# Mutating a minibinder against a HEPN domain-containing protein

The target is a HEPN domain-containing protein from a Candidatus Gottesmanbacteria bacterium.

Target sequence: MNTYIALSSLAMDLDRVSIGLYRKSYKMADRFAEEALKRRREIDGKKVKPYIVKLLGDMERSLKSADNDRKAEDTLMYSTLFQNAALAIK

Starting binder sequence: MMFRLLQQAVQNPSLNPKDVARQIIASGNNDALFFGELASKDLEQQAELTEDKGEAAKARDKIKRIKKVVKKAKTPLEGIAAAVKILQE

Here is the predicted structure of the unmutated complex.
């Protein structure tokens, strides 16, 4: 699997989770959270820096949170950080 | 909204830290500890991505200072503004 593509796809899914939560479109947010977790499984932890592995775990925990306001902010941050990480690889 | 305003403040050091903090609070987030967590993760990435060891050390020092000011702050405005000021250094 291409790590750049997987991280970029994850970032895009998380951005859509954030947008969905800000708009209170919870079906949209749930759909893209499921896609984000699917993309997460495609990322080999051995092919990324340790801090990215930690961020991936923190992101998974955030997606399980019932606090939609905090989750909207978290997913916006994780989307940005994972896109930055993808660009640093390419 | 909080993380976007955080990034705008980092990119534009001329922005007034209190004005940025007021915008963050107006967007519905008045949690200085949470802001500190977001800022710390952003700085940690900066430290991990830079090839300059001095810049990495500076970023990690900012994390320590931000955690202190948001913990000690008596109001969300005080805490967020102090953290923004550190981010802009």
């Amino acid at each position: 699997m291409n790590t750049y593509i997987a991280l970029s796809s994850l970032a895009m899914d998380l951005d859509r989770v954030s947008i969905g939560l800000y708009r209170k479109s919870y079906k949209m947010a749930d759909r893209f959270a499921e896609e984000a977790l699917k993309r997460r499984r495609e990322i080999d932890g051995k092919k990324v820096k340790p801090y990215i592995v930690k961020l991936l775990g923190d992101m998974e925990r955030s997606l399980k949170s019932a606090d939609n306001d905090r989750k909207a902010e978290d997913t916006l941050m994780y989307s940005t950080l994972f896109q930055n990480a993808a660009l640093a690889i390419k | 909204m909080m993380f976007r305003l955080l990034q705008q403040a980092v990119q534009n050091p001329s922005l007034n830290p209190k004005d940025v903090a007021r915008q963050i609070i107006a967007s519905g987030n008045n949690d200085a500890l949470f802001f500190g967590e977001l800022a710390s993760k952003d700085l940690e990435q900066q430290a991990e991505l830079t090839e300059d060891k001095g810049e990495a050390a500076k970023a990690r020092d900012k994390i320590k200072r931000i955690k202190k000011v948001v913990k000690k702050a008596k109001t969300p405005l005080e805490g967020i503004a102090a953290a923004v000021k550190i981010l802009q250094e």

All structures and outcomes here are computed predictions, not measurements, and real binding may differ.

1. What happens with F34E, which puts an acid in place of a binder ring lying against the target's R70, E73 and D74? The predicted effect is strongly negative, and the mutant has no reliable placement on the target. Although glutamate could pair with R70, it may be repelled by the two acids nearby. The starting binder remains the working design.

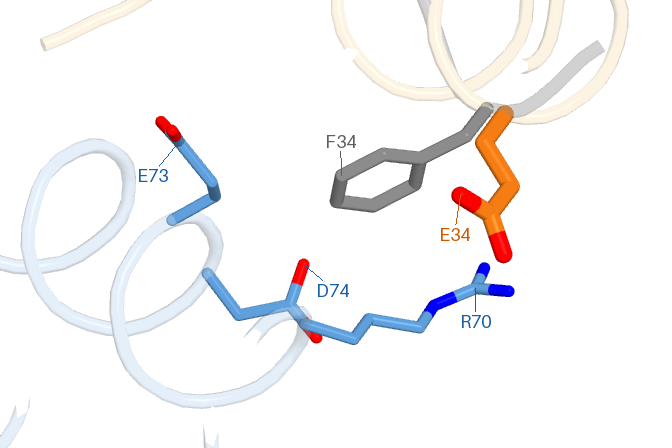
F34E overlaid on the earlier pose near R70, E73 and D74, with the old side chain gray, the new one orange and target residues blue. The close-ups each come from a single predicted structure, whose polar contacts are dashed; some don't hold up in repeat predictions, and the text doesn't count them.

2. The binder's Q45, on helix 3, hydrogen-bonds to the target's Y51, N84 and the backbone of L81, and rests against all three residues. Can Q45Y fill that role? The mutant ranks far worse, with no dependable pose. A rigid, bulky ring probably cannot reproduce the amide's bonds in the same space.

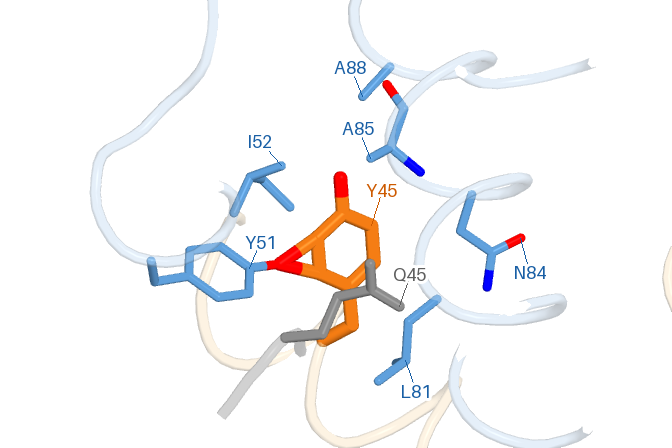
Q45Y with the target's Y51, L81 and N84.

3. Q7, on the binder's first helix, only grazes the target's T80. How does the hydrophobic substitution Q7L fare? It brings a large predicted loss and leaves the binding mode uncertain. So slight an original contact does not explain the result.

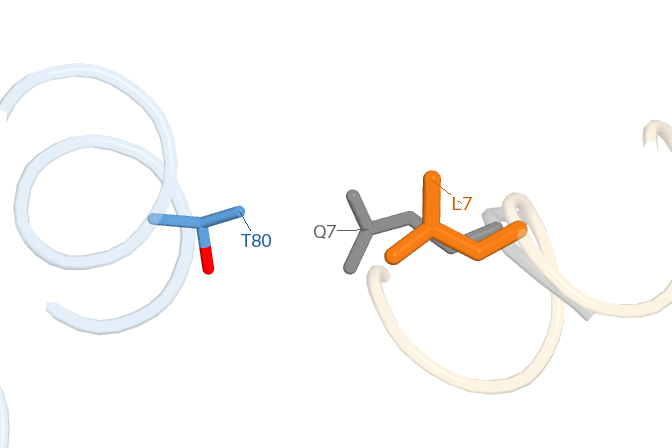
Q7L overlaid on the earlier pose beside the target's T80.

4. What if F34Y, E37A and E48R come together? On the target, F34 covers R70, E73 and D74, E37 forms a salt bridge with R70, and E48 lies against Y51 with a backbone hydrogen bond to K49. The mutant falls far behind in the prediction and cannot be placed with confidence. Losing the salt bridge and bringing a positive charge near K49 could both hurt, but their effects cannot be separated.

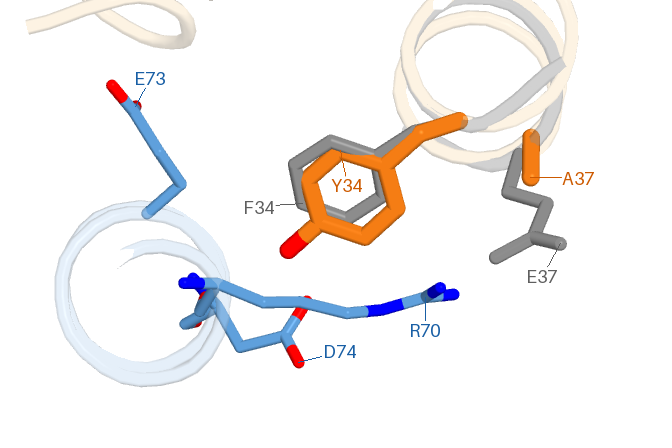
F34Y and E37A overlaid on the earlier pose near the target's R70, E73 and D74.

5. Does the combination F34Q, E37R and Q45R help? It replaces the ring beside the target's R70, the acid paired with R70, and the amide bonded to Y51, L81 and N84. It is predicted to be highly damaging, and no trustworthy complex emerges. R37 may repel R70, and R45 may be too long for its site, though no single mutation can be blamed.

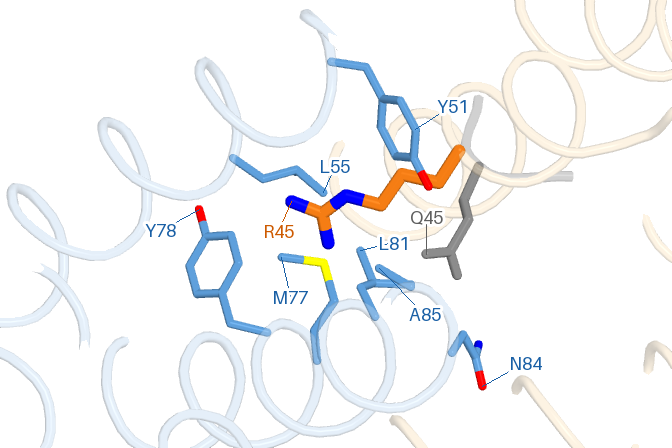
Q45R overlaid on the earlier pose among the target's Y51, L81 and N84.

6. N29 sits in a binder loop and just brushes the target's E73. What does the larger side chain of N29Y do there? The mutant ranks much worse and has no well-defined pose. The contacts offer no clear reason, although asparagine often supports loop shapes that other residues adopt less easily.

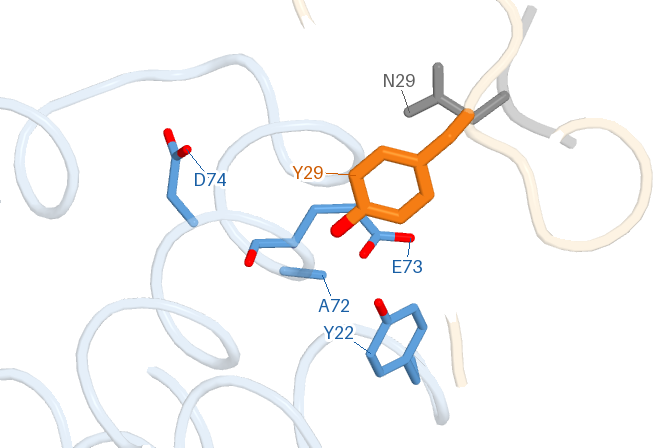
N29Y overlaid on the earlier pose near the target's Y22, E73 and D74.

7. How do L38Q, E44R and E48Q work as a set along helix 3? L38 leans on the target's M77, E44 has no consistent partner, and E48 meets the target's K49 and Y51. The result is a large predicted loss, with the docking unresolved. A weaker hydrophobic contact with M77 or the removal of two acids near K49 could be responsible.

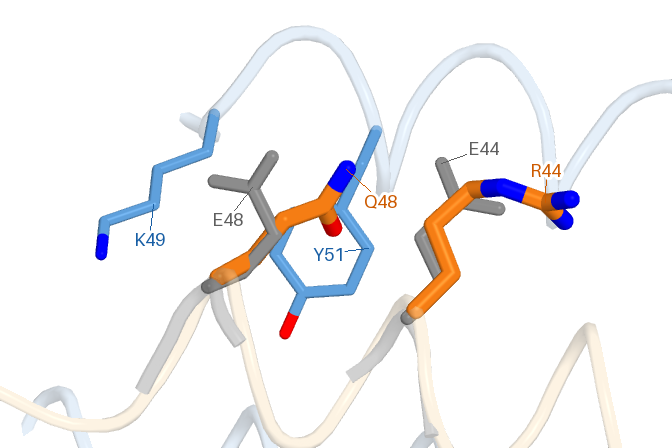
E48Q and E44R overlaid on the earlier pose near the target's K49 and Y51.

8. The binder's E48 rests on the target's Y51 and reaches K49 through a backbone hydrogen bond. What does reversing its charge with E48K do? The predicted effect is strongly negative, and the binder finds no convincing position. A backbone bond need not depend on the side chain, so repulsion from K49 or a poorer fit against Y51 is the likelier cause.

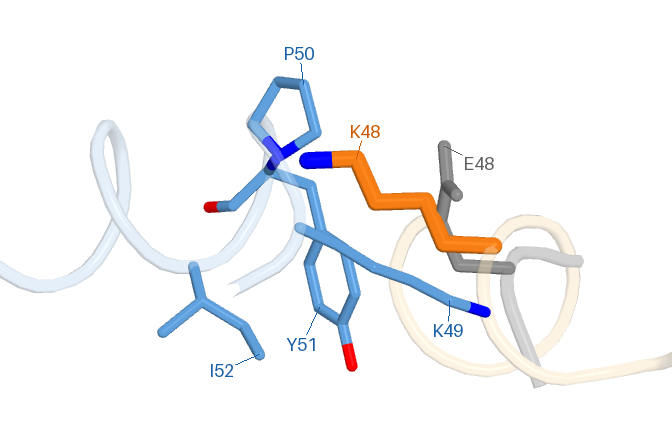
E48K overlaid on the earlier pose beside the target's K49, P50 and Y51.

9. What comes of M2K, R4Y and Q45I? M2 makes a backbone hydrogen bond to the target's E73, R4 touches the target's L76, and Q45 bonds to its Y51, L81 and N84. This mutant comes out far behind in the prediction, without a credible pose. Isoleucine has no side-chain hydrogen bonds to offer at position 45, which is a plausible cause, but the other mutations may contribute.

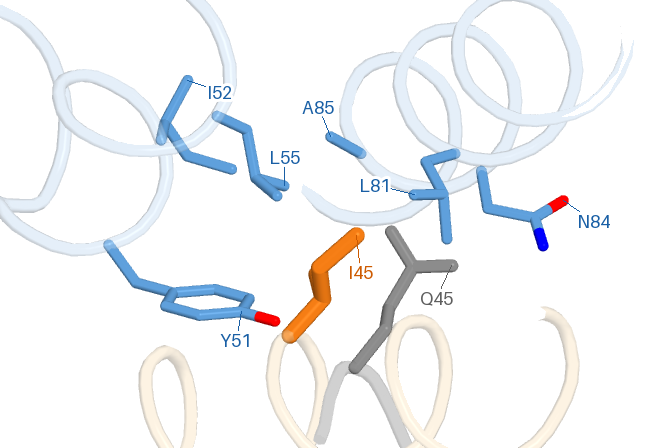
Q45I among the target's Y51, L81 and N84.

10. The binder's M1 makes backbone hydrogen bonds to the target's Y22 and E73, M2 makes one to E73, and L38 contacts M77. How does the mutant with M1E, M2L and L38Y rank? Far worse, and its placement is unreliable. An acid at position 1 may sit badly next to E73, but this combination gives no verdict on any one mutation.

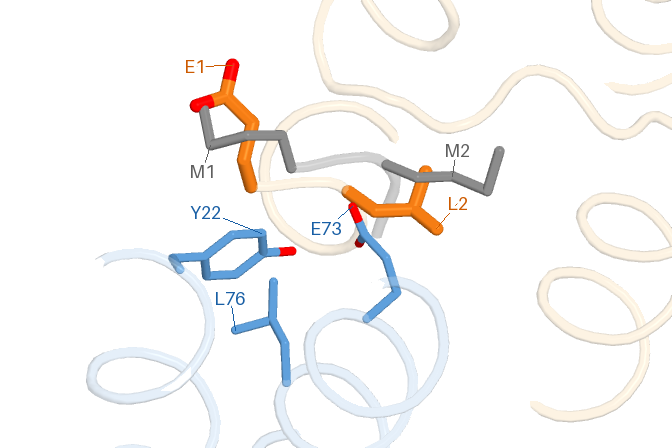
M1E and M2L overlaid on the earlier pose near the target's Y22, E73 and L76.

11. F3, on helix 1, spreads over the target's L76, M77 and T80. Is the smaller side chain of F3V enough? In this design it is predicted to be very damaging, leaving no dependable complex. Valine covers less of the largely hydrophobic patch, and the rest of this interface may be unable to make up the difference.

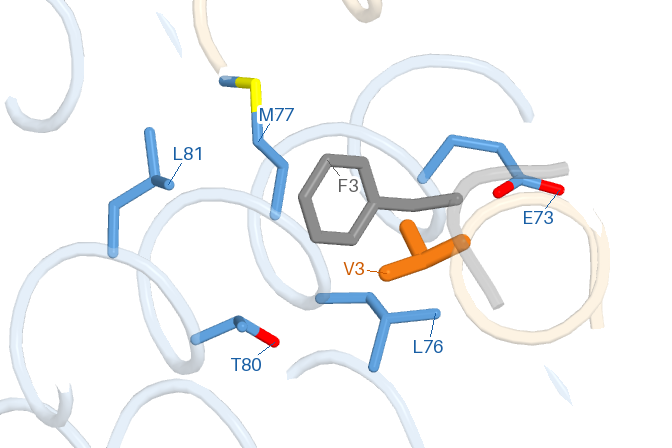
F3V overlaid on the earlier pose against the target's L76, M77 and T80.

12. What about F34L, which keeps the binder hydrophobic where it meets the target's R70, E73 and D74? The predicted loss is large, and the pose is again uncertain. Hydrophobicity alone seems insufficient here, perhaps because leucine has less reach than phenylalanine.

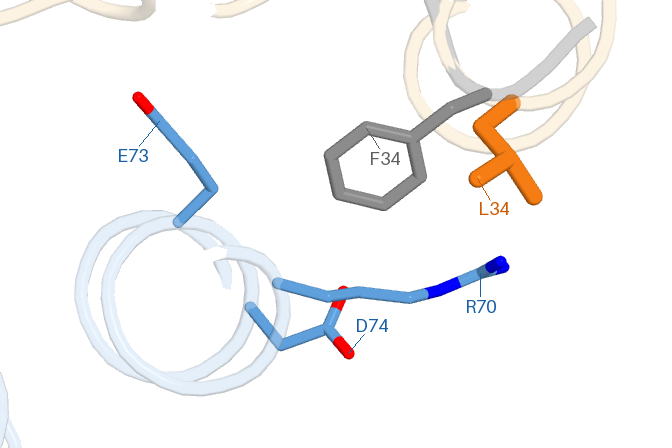
F34L overlaid on the earlier pose near the target's R70, E73 and D74.

13. The binder's E44 makes no lasting contact with the target. Does E44R matter on its own? It ranks much worse, with no secure placement. Direct contacts do not explain this, though the added positive charge may be unwelcome near the target's lysines. The starting binder is still the working design.

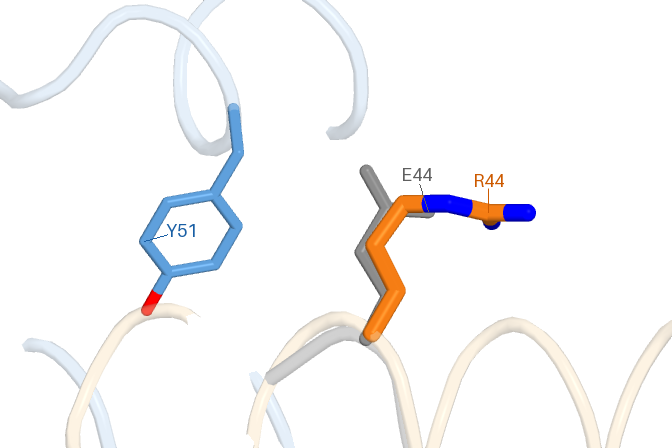
E44R overlaid on the earlier pose near the target's Y51.

14. What follows from combining L38Y, Q45N and E55K? L38 touches the target's M77, Q45 bonds to its Y51, L81 and N84, and E55, on the binder's helix 4, has no regular target partner. The mutant comes out ahead in the prediction and becomes the working design. Y38 keeps the M77 contact, extends over E73 and D74, and hydrogen-bonds to R70 and D74. The shorter N45 retains its predecessor's hydrogen-bond partners, while K55 stays out of contact. The binder's E44 and L49 now reach the target's Y51, and L49 also meets N84. In exchange, the binder's F34 leaves E73 and D74, and K41 loses a salt bridge to the target's D58. Tyrosine's mix of ring and hydroxyl plausibly suits this partly oily, partly charged patch, and asparagine may let the helix sit closer, but neither mutation is tested alone.

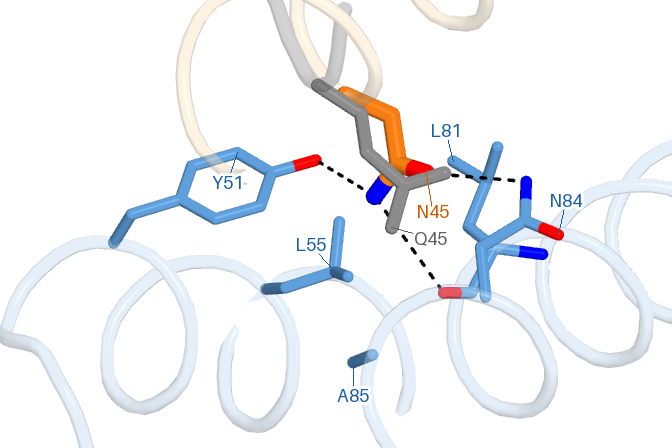
Q45N with the target's Y51, L81 and N84.

15. In the new working design, the binder's R4 only skims the target's L76. How does R4L compare? The predicted effect is strongly negative. L4 finds no stable partner and the binder shifts, losing the bond from N45 to the target's L81 backbone and the contact between L49 and the target's Y51. The faint original contact does not account for these distant changes.

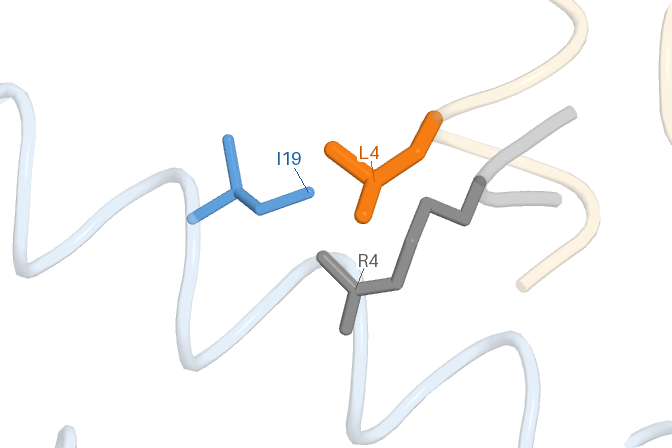
R4L with the target's I19, the old binder overlaid on the new pose.

16. What is the effect of Q7F, E48D and L49M? On the target, Q7 now rests on T80, E48 meets K49 and Y51, and L49 nestles among Y51, N84, A85 and A88. The mutant ranks far worse and cannot be docked reliably. These mutations add bulk, shorten an acid and reshape a hydrophobic contact, and any of them might spoil the fit.

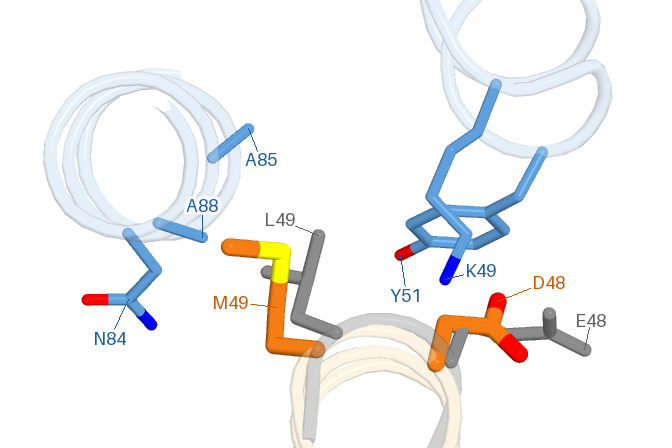
L49M and E48D overlaid on the earlier pose near the target's K49, Y51, N84, A85 and A88.

17. The binder's Y38 hydrogen-bonds to the target's R70 and D74 and covers E73, D74 and M77. Can Y38E take over? It brings a large predicted loss. The binder adopts a different pose, where E38 hydrogen-bonds to the target's S9, touches M12, forms a salt bridge with R16 and sits near the like-charged D13. At the original site, glutamate would probably be repelled by E73 and D74 and cover M77 poorly.

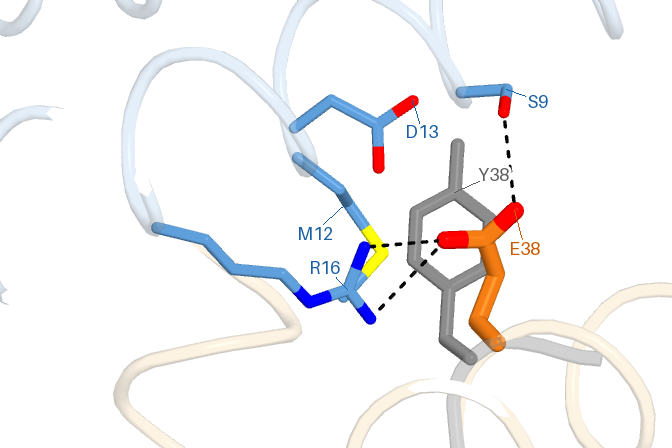
Y38E with the target's S9, M12, D13 and R16, the old binder overlaid on the new pose.

18. With Y38 in place, the binder's F34 contacts only the target's R70. What does F34R do? It is predicted to be advantageous and is carried into the working design. R34 lies against R70 despite their matching charges, and the binder's L49 loses touch with the target's Y51. The contacts do not readily explain the gain. Arginines can stack, however, and the target's nearby acids may offset the repulsion, while Y38 covers the surface that F34 once did.

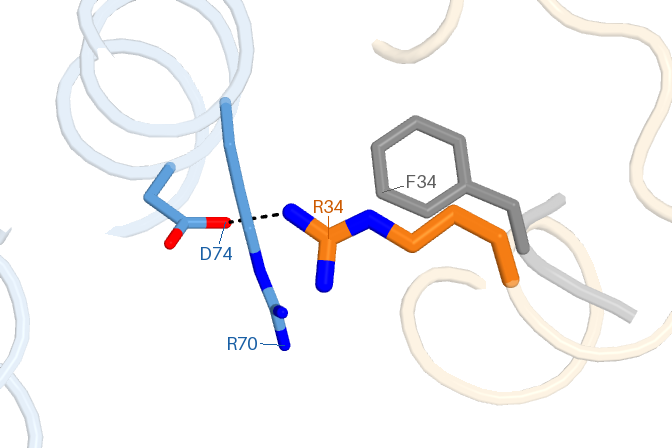
F34R with the target's R70 and D74.

19. How does F3V fare in this working design, where F3 covers the target's L76, M77 and T80 and makes a backbone hydrogen bond to E73? It is predicted to be tolerated, ranking about the same, so F3 stays. V3 keeps the backbone bond and the contacts with L76 and M77, trading T80 for E73. The binder's Q7 now bonds to T80 and R4 rests on L76, while Y38 loses its bond to the D74 backbone. The same mutation causes a large predicted loss in the starting binder, so the revised helix 3 may make the interface less dependent on this ring.

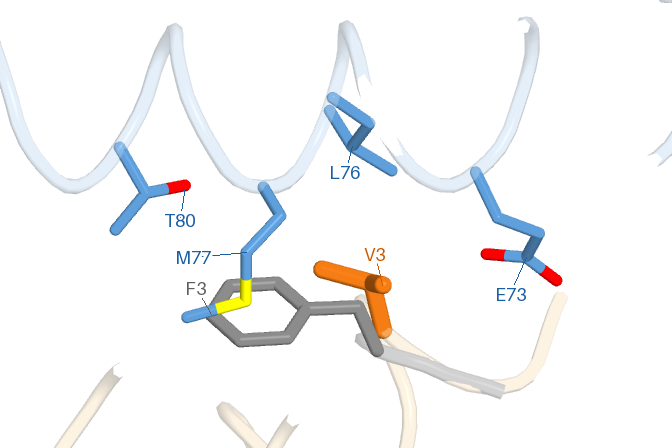
F3V with the target's E73, L76, M77 and T80.

The best design overall comes from mutant 18 and carries F34R, L38Y, Q45N and E55K. It ranks far better than the starting binder, and its interface is predicted with confidence.

Final binder sequence: MMFRLLQQAVQNPSLNPKDVARQIIASGNNDALRFGEYASKDLENQAELTEDKGKAAKARDKIKRIKKVVKKAKTPLEGIAAAVKILQE

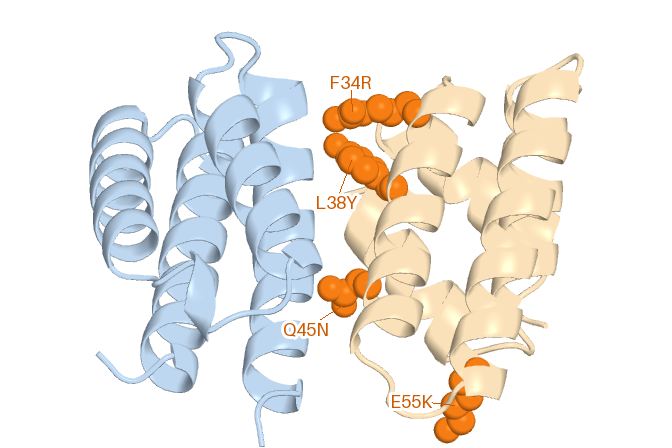
The final complex, with the target pale blue, the binder pale orange and the side chains that differ from the start as orange spheres.

The predictions favor a binder that holds two neighboring regions of this target. Around the target's E73, D74 and M77, they favor tyrosine at binder position 38, supplying both a ring and a hydrogen bond. Alongside that tyrosine, arginine at 34 ranks above phenylalanine against R70. The binder's N-terminus makes backbone bonds to E73, and a hydrophobic residue at 3 covers L76 and M77, with valine sufficient only in the final design.

Around the target's Y51, L81 and N84, the predictions favor an amide at binder position 45, asparagine in the best design. The binder's acids E44 and E48 flank it against Y51, and L49 provides hydrophobic contact with N84, A85 and A88.

They disfavor acids at binder positions 34 and 38, tyrosine at 45 and, in the starting binder, leucine at 34 or positive charges at 44 and 48. Lightly engaged positions also call for care, since hydrophobic replacements at 4, 7 and 29 each bring a large predicted loss.